# A nanobody against a Mor transcription activator domain-containing protein

A histidine stood out at this binding site, on a helix near the N-terminus of the target, a Mor transcription activator domain-containing protein from Hyphomicrobiales. Its ring offered a nanobody (VHH) both a flat packing surface and hydrogen-bonding nitrogens. All structures and binding effects described here were computed, and none was measured.

Target sequence: MSDELRSAELLHLLGQADFVRLAETYGGRRLYVPASSDDTALAKDLGATAAKKLARRYSGSYIRVPLARELRARQYREAGASNGDIAGRLGITETGVDKLFRRMPDKPVKGSRDPRQTDLFSSN

Starting nanobody: EVQLVESGGGLVQPGRSLTLSCAASGFTVSNRVVGWYRQAPGKQRELVAAILNGRGAYADSVKGRFTISRDNAKNSIYLQMNSLRPEDTALYYCAATTPEYYKFYWGQGTQVTVSS

Predicted starting complex, target first:
């Protein structure tokens, strides 16, 4: 599964805020998703709701967590972040941040952040 | 009200093509993360194609055979399925994020059956 497809699946499962937290914490790594979400490192890192959603979908499996730089850059810019802040969070240069935005067909609007996002996938 | 309606499924022979359509109402599909999922008998629902940051992404099992596209003027999402195989037999659902990026919606699905 490509990193882009994995990112779309995780975004649909977790919603934007929890997806970004997952990518910030585990991006670029293989993550074992335990069948139980209770008292796991995963639940401590991501919160109980996100850990439960991951367990429901991926229980007992490894998933490769994407870095998701383009989606994260978009979310950070919509939240008002500067190029310097985005570069720091992604571990890349400000020139690299410029290149990411240049490649986007529809550029994010700085400061257009939604106040809250929640995934309501009950049947997954 | 948000609604996604899939169509275009059917019974086809191996090696043939189908185009699935997904008409959206209650929101616009532009600038959304959109995709197609499928669920075969006895298997988990899987994401087979998505549009992310204006580009298509595909599962390895369909790469080179399937193409996802979006028509903003018709507010619709499409899946072109070429070189169909029996293992592509499934119920196909389109999917999209909402304007708040906190919901994932899909419709009732459209059945694709690939059989001799």
């Amino acid at each position: 599964m490509s990193d882009e497809l994995r990112s779309a699946e995780l975004l649909h499962l977790l919603g934007q805020a929890d997806f970004v937290r997952l990518a910030e914490t585990y991006g670029g790594r293989r993550l074992y998703v335990p069948a139980s979400s209770d008292d796991t490192a995963l639940a401590k890192d991501l919160g109980a709701t996100a850990a439960k959603k991951l367990a429901r979908r991926y229980s007992g499996s490894y998933i490769r967590v994407p870095l998701a730089r383009e989606l994260r850059a978009r979310q950070y810019r919509e939240a008002g972040a500067s190029n310097g802040d985005i570069a720091g969070r992604l571990g890349i240069t400000e020139t690299g941040v410029d290149k990411l935005f240049r490649r986007m067909p529809d550029k994010p609007v700085k400061g257009s952040r939604d106040p809250r996002q929640t995934d309501l996938f009950s049947s997954n | 009200e948000v609604q996604l309606v899939e169509s275009g499924g059917g019974l086809v022979q191996p090696g043939r093509s189908l185009t699935l359509s997904c008409a959206a109402s209650g929101f616009t599909v532009s600038n959304r993360v959109v995709g197609w999922y499928r669920q075969a008998p006895g298997k988990q629902r899987e994401l087979v194609a998505a549009i992310l940051n204006g580009r298509g992404a595909y599962a390895d099992s369909v790469k080179g055979r399937f193409t996802i596209s979006r028509d903003n003027a018709k507010n619709s999402i499409y899946l072109q399925m070429n070189s169909l195989r029996p293992e592509d037999t499934a119920l196909y659902y389109c999917a999209a994020t909402t304007p708040e990026y906190y919901k994932f919606y899909w419709g009732q699905g459209t059945q694709v059956t690939v059989s001799s």

Numbering ran sequentially along each chain, without an antibody scheme. The histidine, target H12, lay against binder V33, Y37 and F104, hydrogen-bonded to Y37 and to the V33 backbone. Binder L47, L52 and A57 covered the preceding turns of the helix, while binder N53 and R55 reached target E70. Each mutant was built from the incumbent, the best design up to that point, and ranked against it.

## CDR2 between the N-terminal helix and target E70

For the L52I mutant, the predicted binding affinity improved. The CDR2 leucine had rested against target E4, S7, A8 and L71, and isoleucine kept all of these but S7. With no new contact to explain the gain, a plausible reading was that the β-branched side chain fitted better between A8 and L71. This mutant became the incumbent.

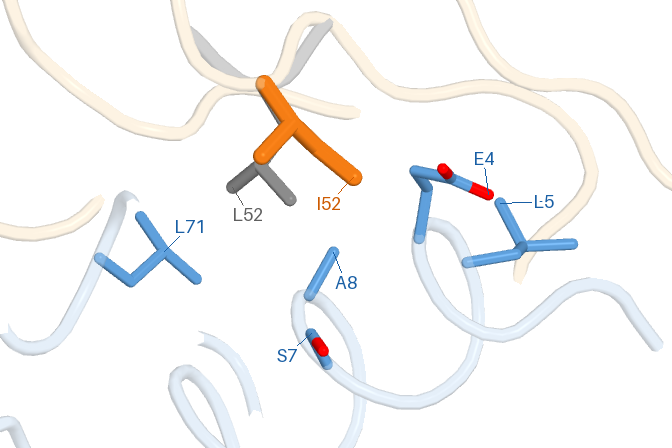
L52I beside target E4, S7, A8 and L71, with the old side chain in gray, the new one in orange and target residues in blue. Dashes in these pictures mark polar contacts in a single prediction; the description keeps to bonds found in a majority of the models.

The computed effect of R55K on binding was detrimental. Lysine preserved the salt bridge from this CDR2 position to target E70, and binder N53 gained packing against the same glutamate. Positive charge alone was apparently not enough, perhaps because the broad guanidinium of arginine offers a carboxylate better hydrogen-bonding geometry. R55 stayed.

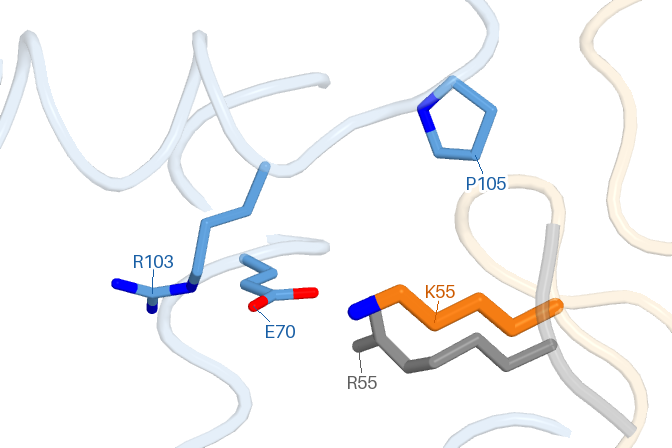
R55K with target E70, R103 and P105.

With A57Q, the modelled association with the target seemed to deteriorate sharply. The CDR2 alanine had set its methyl group against target L5, whereas the glutamine mutant could not be placed reliably. There was probably too little room beside the helix for a long polar side chain, and alanine was retained.

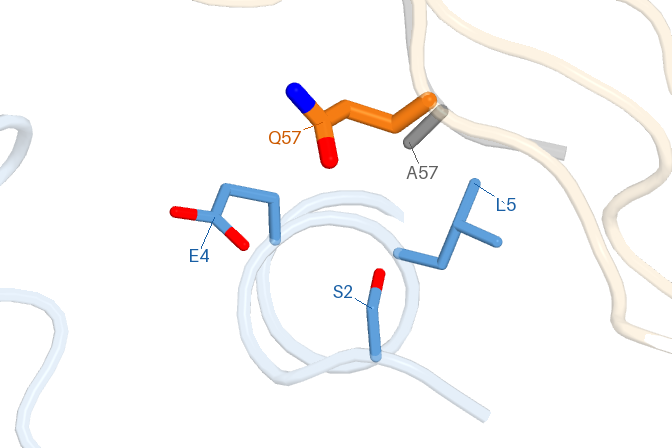
A57Q with target S2, E4 and L5.

N53S+R55K against the incumbent, in predicted binding, gave a large advantage to the incumbent. Binder N53 had hydrogen-bonded to target E70, which serine only grazed, and K55 formed no lasting contact in place of the arginine's salt bridge. R55K alone had kept that bridge and cost less, suggesting that serine added to the damage, at least alongside lysine.

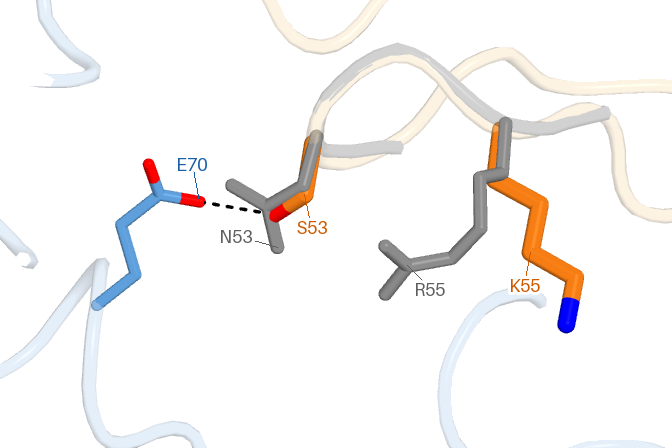
N53S+R55K near target E70, with the old binder laid onto the new pose.

## The CDR loops and the target's C-terminal region

With N31E, the predicted hold on the target loosened greatly. The CDR1 asparagine had leaned on D106 in a target loop, and no dependable pose emerged with glutamate. Repulsion between the new carboxylate and that aspartate was a reasonable inference. The change was dropped.

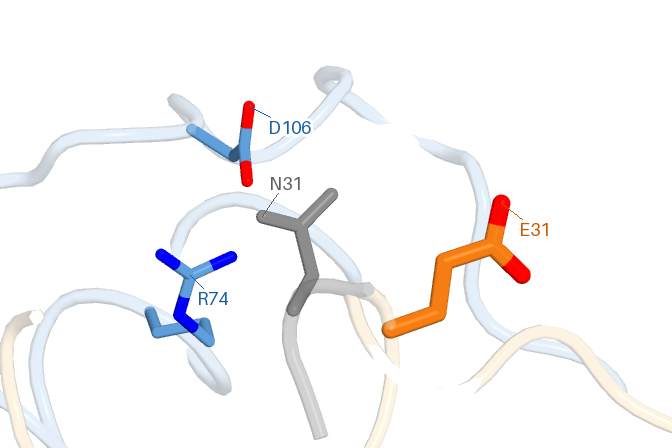
N31E near target R74 and D106, with the mutant laid onto the earlier design's pose.

When G56I+K103S was introduced, binding was predicted to weaken severely. Neither binder G56 in CDR2 nor K103 in CDR3 had touched the target consistently, and the mutant's placement was uncertain, so contacts offered no explanation. Isoleucine may have strained a turn that relied on glycine's flexibility, but the two changes were not separated. Neither was kept.

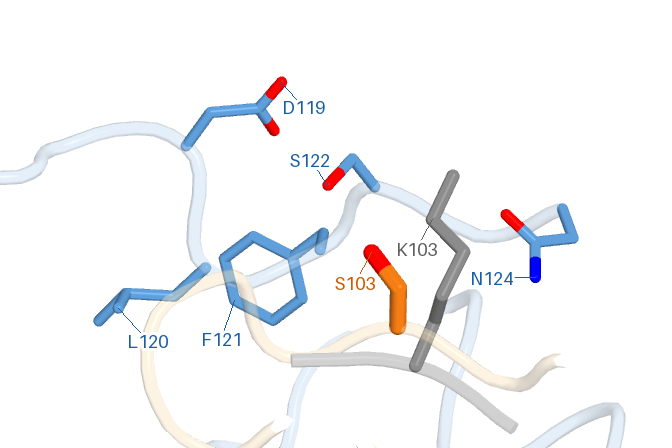
The K103S change with target D119, L120, F121, S122 and N124.

For the K103M+Y105I mutant, the computed affinity declined. Both CDR3 positions lacked a stable target contact before and after. Elsewhere, binder N53 gained packing on target E70, and binder R55 a hydrogen bond to the backbone of target R103. These additions did not account for the decline, and the incumbent stood.

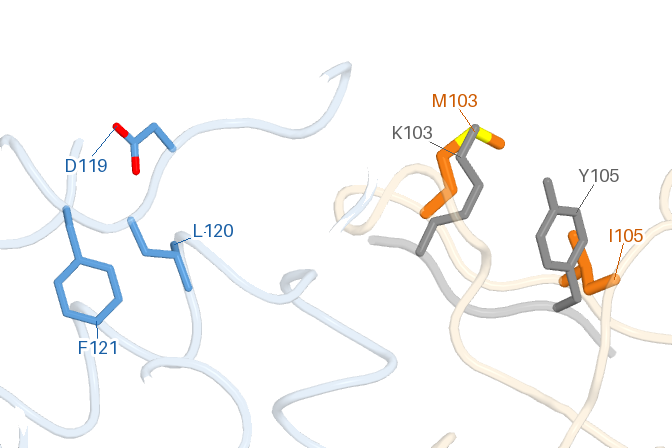
K103M+Y105I with target D119, L120 and F121.

The predicted effect of N31L+N53D on binding was strongly detrimental. In the incumbent, N31 had lain against target D106 and N53 had hydrogen-bonded to target E70, but the mutant had no trustworthy binding geometry. Aspartate would replace a hydrogen-bond donor with a negative charge beside E70, a likely penalty, although the leucine could also have contributed. Both changes were discarded.

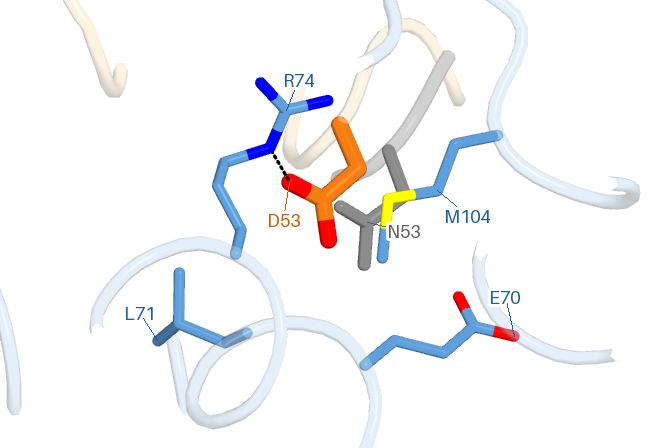
The N53D change with target E70, L71, R74 and M104.

## The helix face and its rim

With A57G, the modelled association seemed to deteriorate. Without the methyl that had met target L5, glycine only brushed S2, E4 and L5, and the binder shifted. Binder I52 traded target A8 for S7, while binder N53 and R55 gained packing on target E70 and E4, respectively. Hydrogen bonds were lost between the binder V33 backbone and target H12, and between binder Q44 and target R57. Alanine stayed, apparently large enough to seat the loop without the crowding suspected for glutamine.

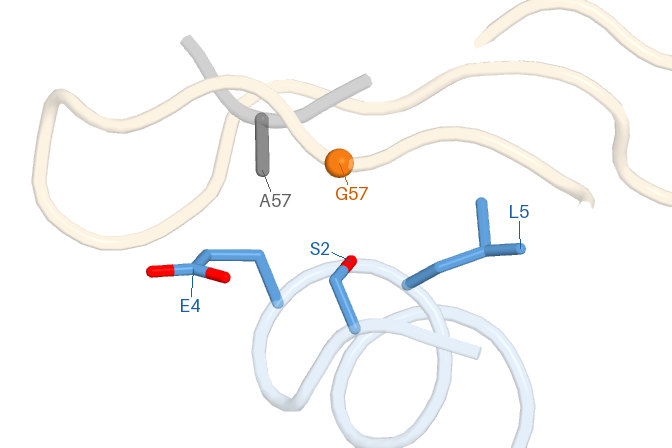
A57G with target S2, E4 and L5.

Between I52F and the incumbent, the advantage in computed binding went to the incumbent. Phenylalanine still reached target A8 and L71 but exchanged E4 for S7. Binder N53 gained packing on target E70, and binder Q44 lost its hydrogen bond to target R57. The ring supplied hydrophobic surface, but its shape presumably suited this space less well than isoleucine's.

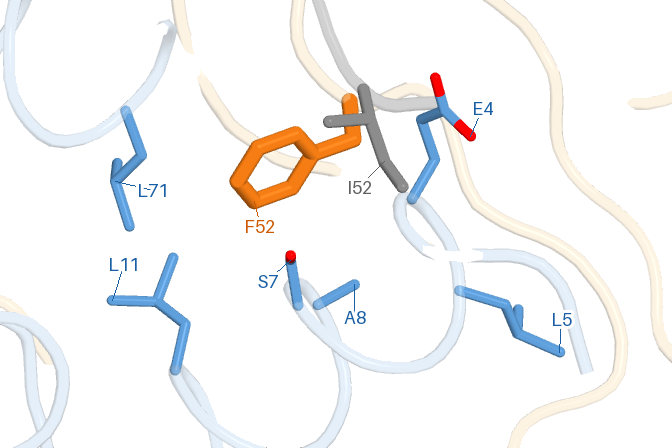
I52F with target E4, S7, A8, L11 and L71.

With A50W, the expected hold on the target became much looser. This CDR2 alanine had made only glancing contact with target L5 and A8, and the tryptophan mutant could not be positioned with confidence. Light contact need not mean spare room, and the indole probably obstructed the approach of the helix. A50 was retained.

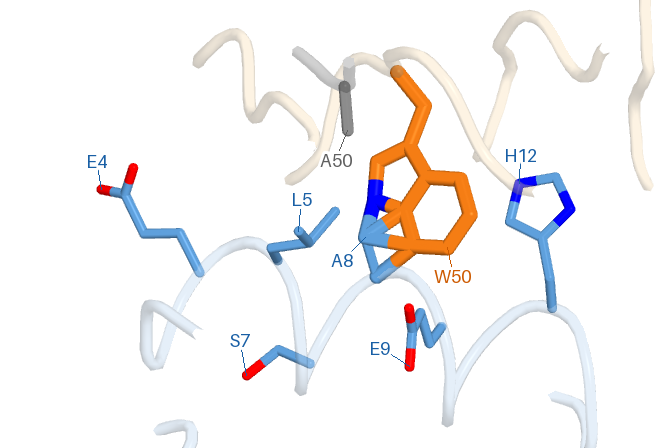
A50W with target L5, A8, E9 and H12.

When E100P was introduced, binding was predicted to stay about the same. The CDR3 glutamate had skimmed target D114, and proline found no regular partner. Binder N53 gained packing on target E70, while binder T97 lost it on target L11. The glutamate appeared to contribute little, and the incumbent was left as it was.

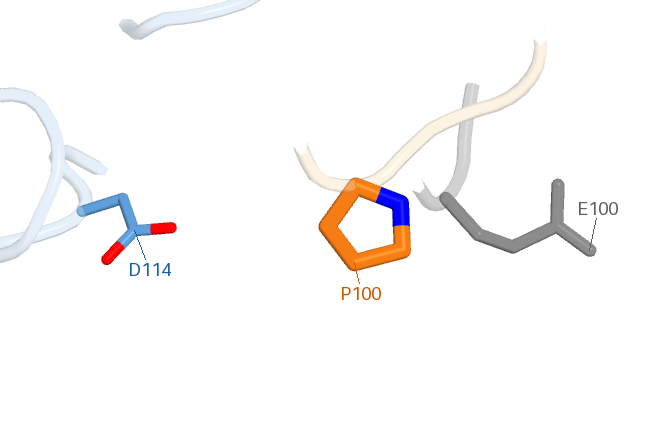
E100P with target D114.

For the I52R mutant, the predicted affinity declined steeply. Isoleucine had nestled against target E4, A8 and L71, and with arginine no reliable pose was obtained. Although the acidic E4 was close, burying a long charged side chain beside alanine and leucine probably cost more than any ion pair could repay. I52 stayed.

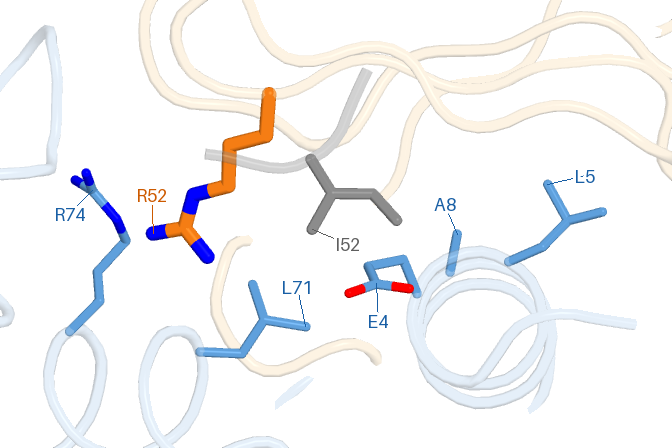
I52R near target E4, A8, L71 and R74, with the mutant laid onto the earlier design's pose.

## Around target E70, L71 and R74

The computed effect of N53A on binding was favorable. The asparagine's hydrogen bond to target E70 disappeared, but alanine packed against target E70, R74 and M104, and its backbone hydrogen-bonded to that of target D106. Binder R55 gained a hydrogen bond to the target R103 backbone and packing on P105, and binder framework R70 formed a salt bridge with target D106.

A small nonpolar side chain seemed to let CDR2 settle against the target loop. The polar serine had not done so, though it was tried only with R55K. N53A joined L52I in the incumbent.

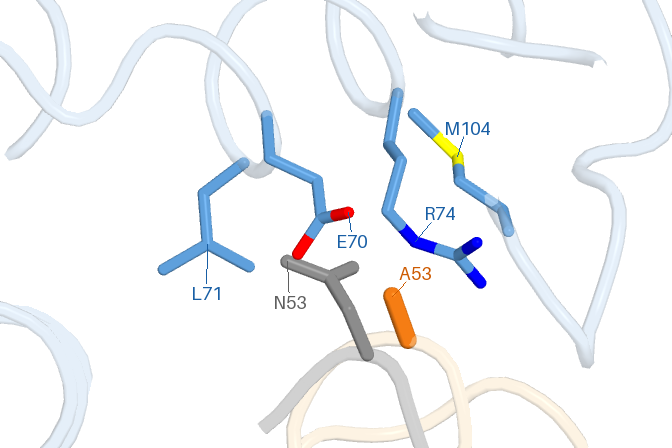
N53A with target E70, L71, R74 and M104.

With I52Y+Y102K, the modelled association appeared to weaken. Tyrosine at 52 met target E4, S7 and A8 but not L71, and in CDR3 the packing of Y102 on target Q117 gave way to a faint lysine contact with L120. The pose moved, and binder A53 lost target R74, M104 and its backbone bond to D106. Binder N31 now packed on D106, while target E4 gained a salt bridge from binder R55 and packing from A57. These gains apparently fell short of the losses. Neither change could be blamed alone, and neither was kept.

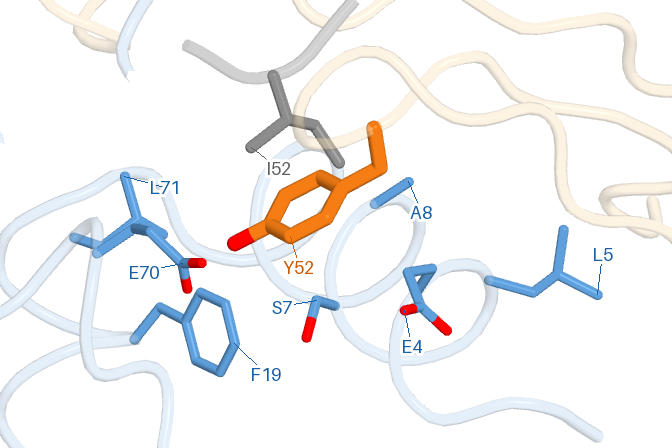
The I52Y change with target E4, S7, A8, E70 and L71.

## CDR1, CDR3 and the surroundings of target H12

Set against the incumbent, V34N+K103P had the advantage in predicted binding. Position 34 in CDR1 only grazed target H12 with either side chain, and position 103 in CDR3 remained without a consistent partner. The backbone of binder G54 gained a hydrogen bond to target D106, while binder Y102 left target Q117. The benefit may have been indirect, perhaps through loop conformation, but could not be assigned to either change. Both were carried forward.

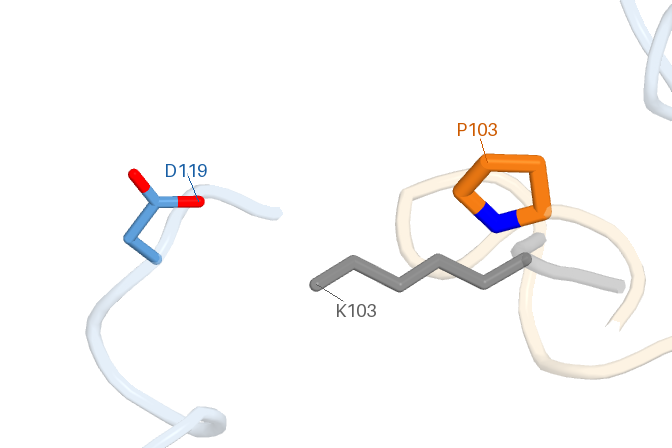
The K103P change with target D119.

With N31H, the computed hold on the target was essentially unchanged. In this incumbent, N31 lay only lightly against target R74, D106 and K107. Histidine packed on D106 and hydrogen-bonded to it, with further backbone hydrogen bonds to R74 and D106, but the bond from binder G54 to D106 was lost. The gains and the loss may have offset each other, and N31 remained.

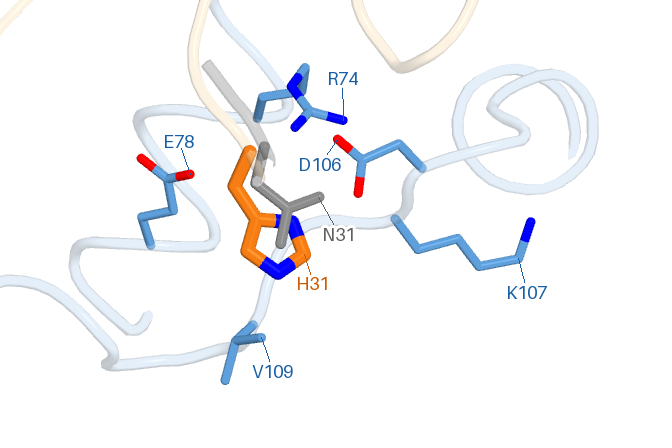
N31H with target R74, D106 and K107.

When V33M+T97N was introduced, binding was predicted to weaken greatly. Methionine in CDR1 kept the valine's packing on target A8 and L11 and extended it to H12 and L71, but the backbone hydrogen bond to H12 vanished. In CDR3, asparagine gave up the threonine's contact with L11, and binder Y102 came to rest on target G15. Either change could have disturbed the fit around L11 and H12, and the pair was set aside.

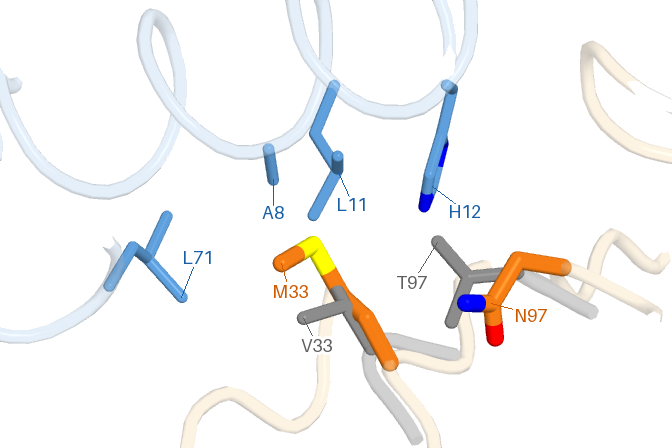
V33M+T97N with target A8, L11, H12 and L71.

For the A50I+F104V mutant, the modelled affinity fell by a wide margin. Isoleucine at 50 pressed on target A8, which alanine had scarcely reached, and binder L47 and I52 both lost their contact with that residue. Binder R55 also lost its bond to the target R103 backbone. In CDR3, valine still met target H12, though without an aromatic face. A wedge at position 50 would agree with A50W, but the loss of the phenylalanine could have mattered too. The incumbent was retained.

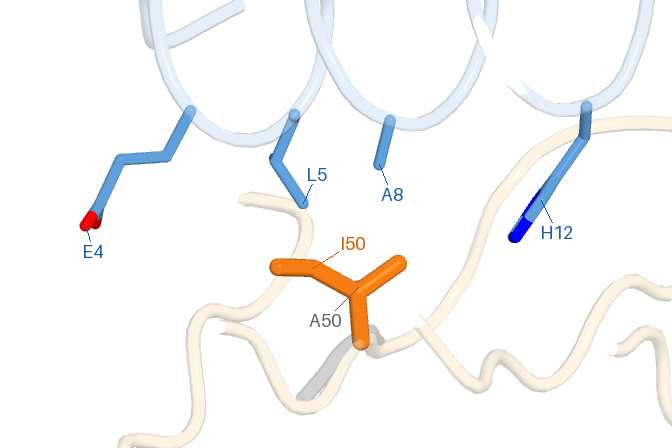
The A50I change with target E4, L5, A8 and H12.

## The whole interface

The best design of the series carried V34N+L52I+N53A+K103P. It ranked far above the start in predicted binding, and its interface was modelled with moderate confidence.

Final nanobody: EVQLVESGGGLVQPGRSLTLSCAASGFTVSNRVNGWYRQAPGKQRELVAAIIAGRGAYADSVKGRFTISRDNAKNSIYLQMNSLRPEDTALYYCAATTPEYYPFYWGQGTQVTVSS

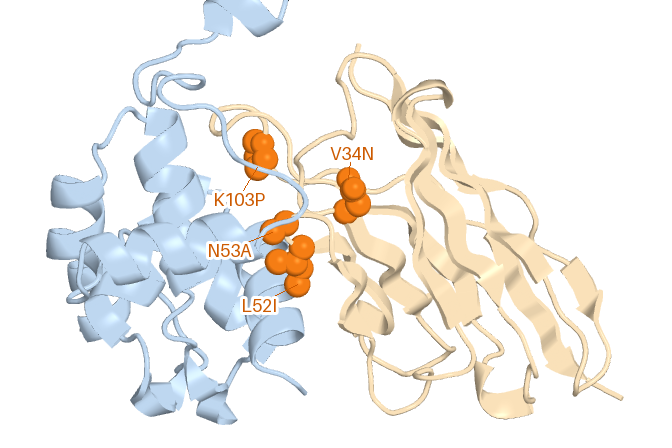
The final complex, with the target in pale blue, the binder in pale orange and side chains that differ from the start as orange spheres.

The predictions favored a binder that fitted closely along the target's N-terminal helix. Target H12 was held by binder Y37, F104 and the V33 backbone, while binder V33, L47, I52, A57 and T97 covered the nonpolar strip of target L5, A8 and L11. Y37 and L47 were never varied, and V33, T97 and F104 only in paired changes, so their individual requirements remained open. Position 52 did best with a compact, branched hydrophobe reaching target A8 and L71, and positions 50 and 57 with alanine.

Beside the helix, the predictions favored alanine at binder 53 and arginine at 55, which together engaged target E70 and the stretch from R103 to D106. The binder G54 backbone and framework R70 added to the contact with D106. Position 31 accepted asparagine or histidine, and N34 and P103 were favored as a pair.

They disfavored bulk at binder 50, glutamine or glycine at 57, an aromatic ring or arginine at 52, and lysine at 55. Acidic side chains facing the target's carboxylates also fared poorly, at 31 and probably at 53. Across the series, predicted binding appeared to depend more on side chains that kept both helix and loop seated than on simply adding contacts.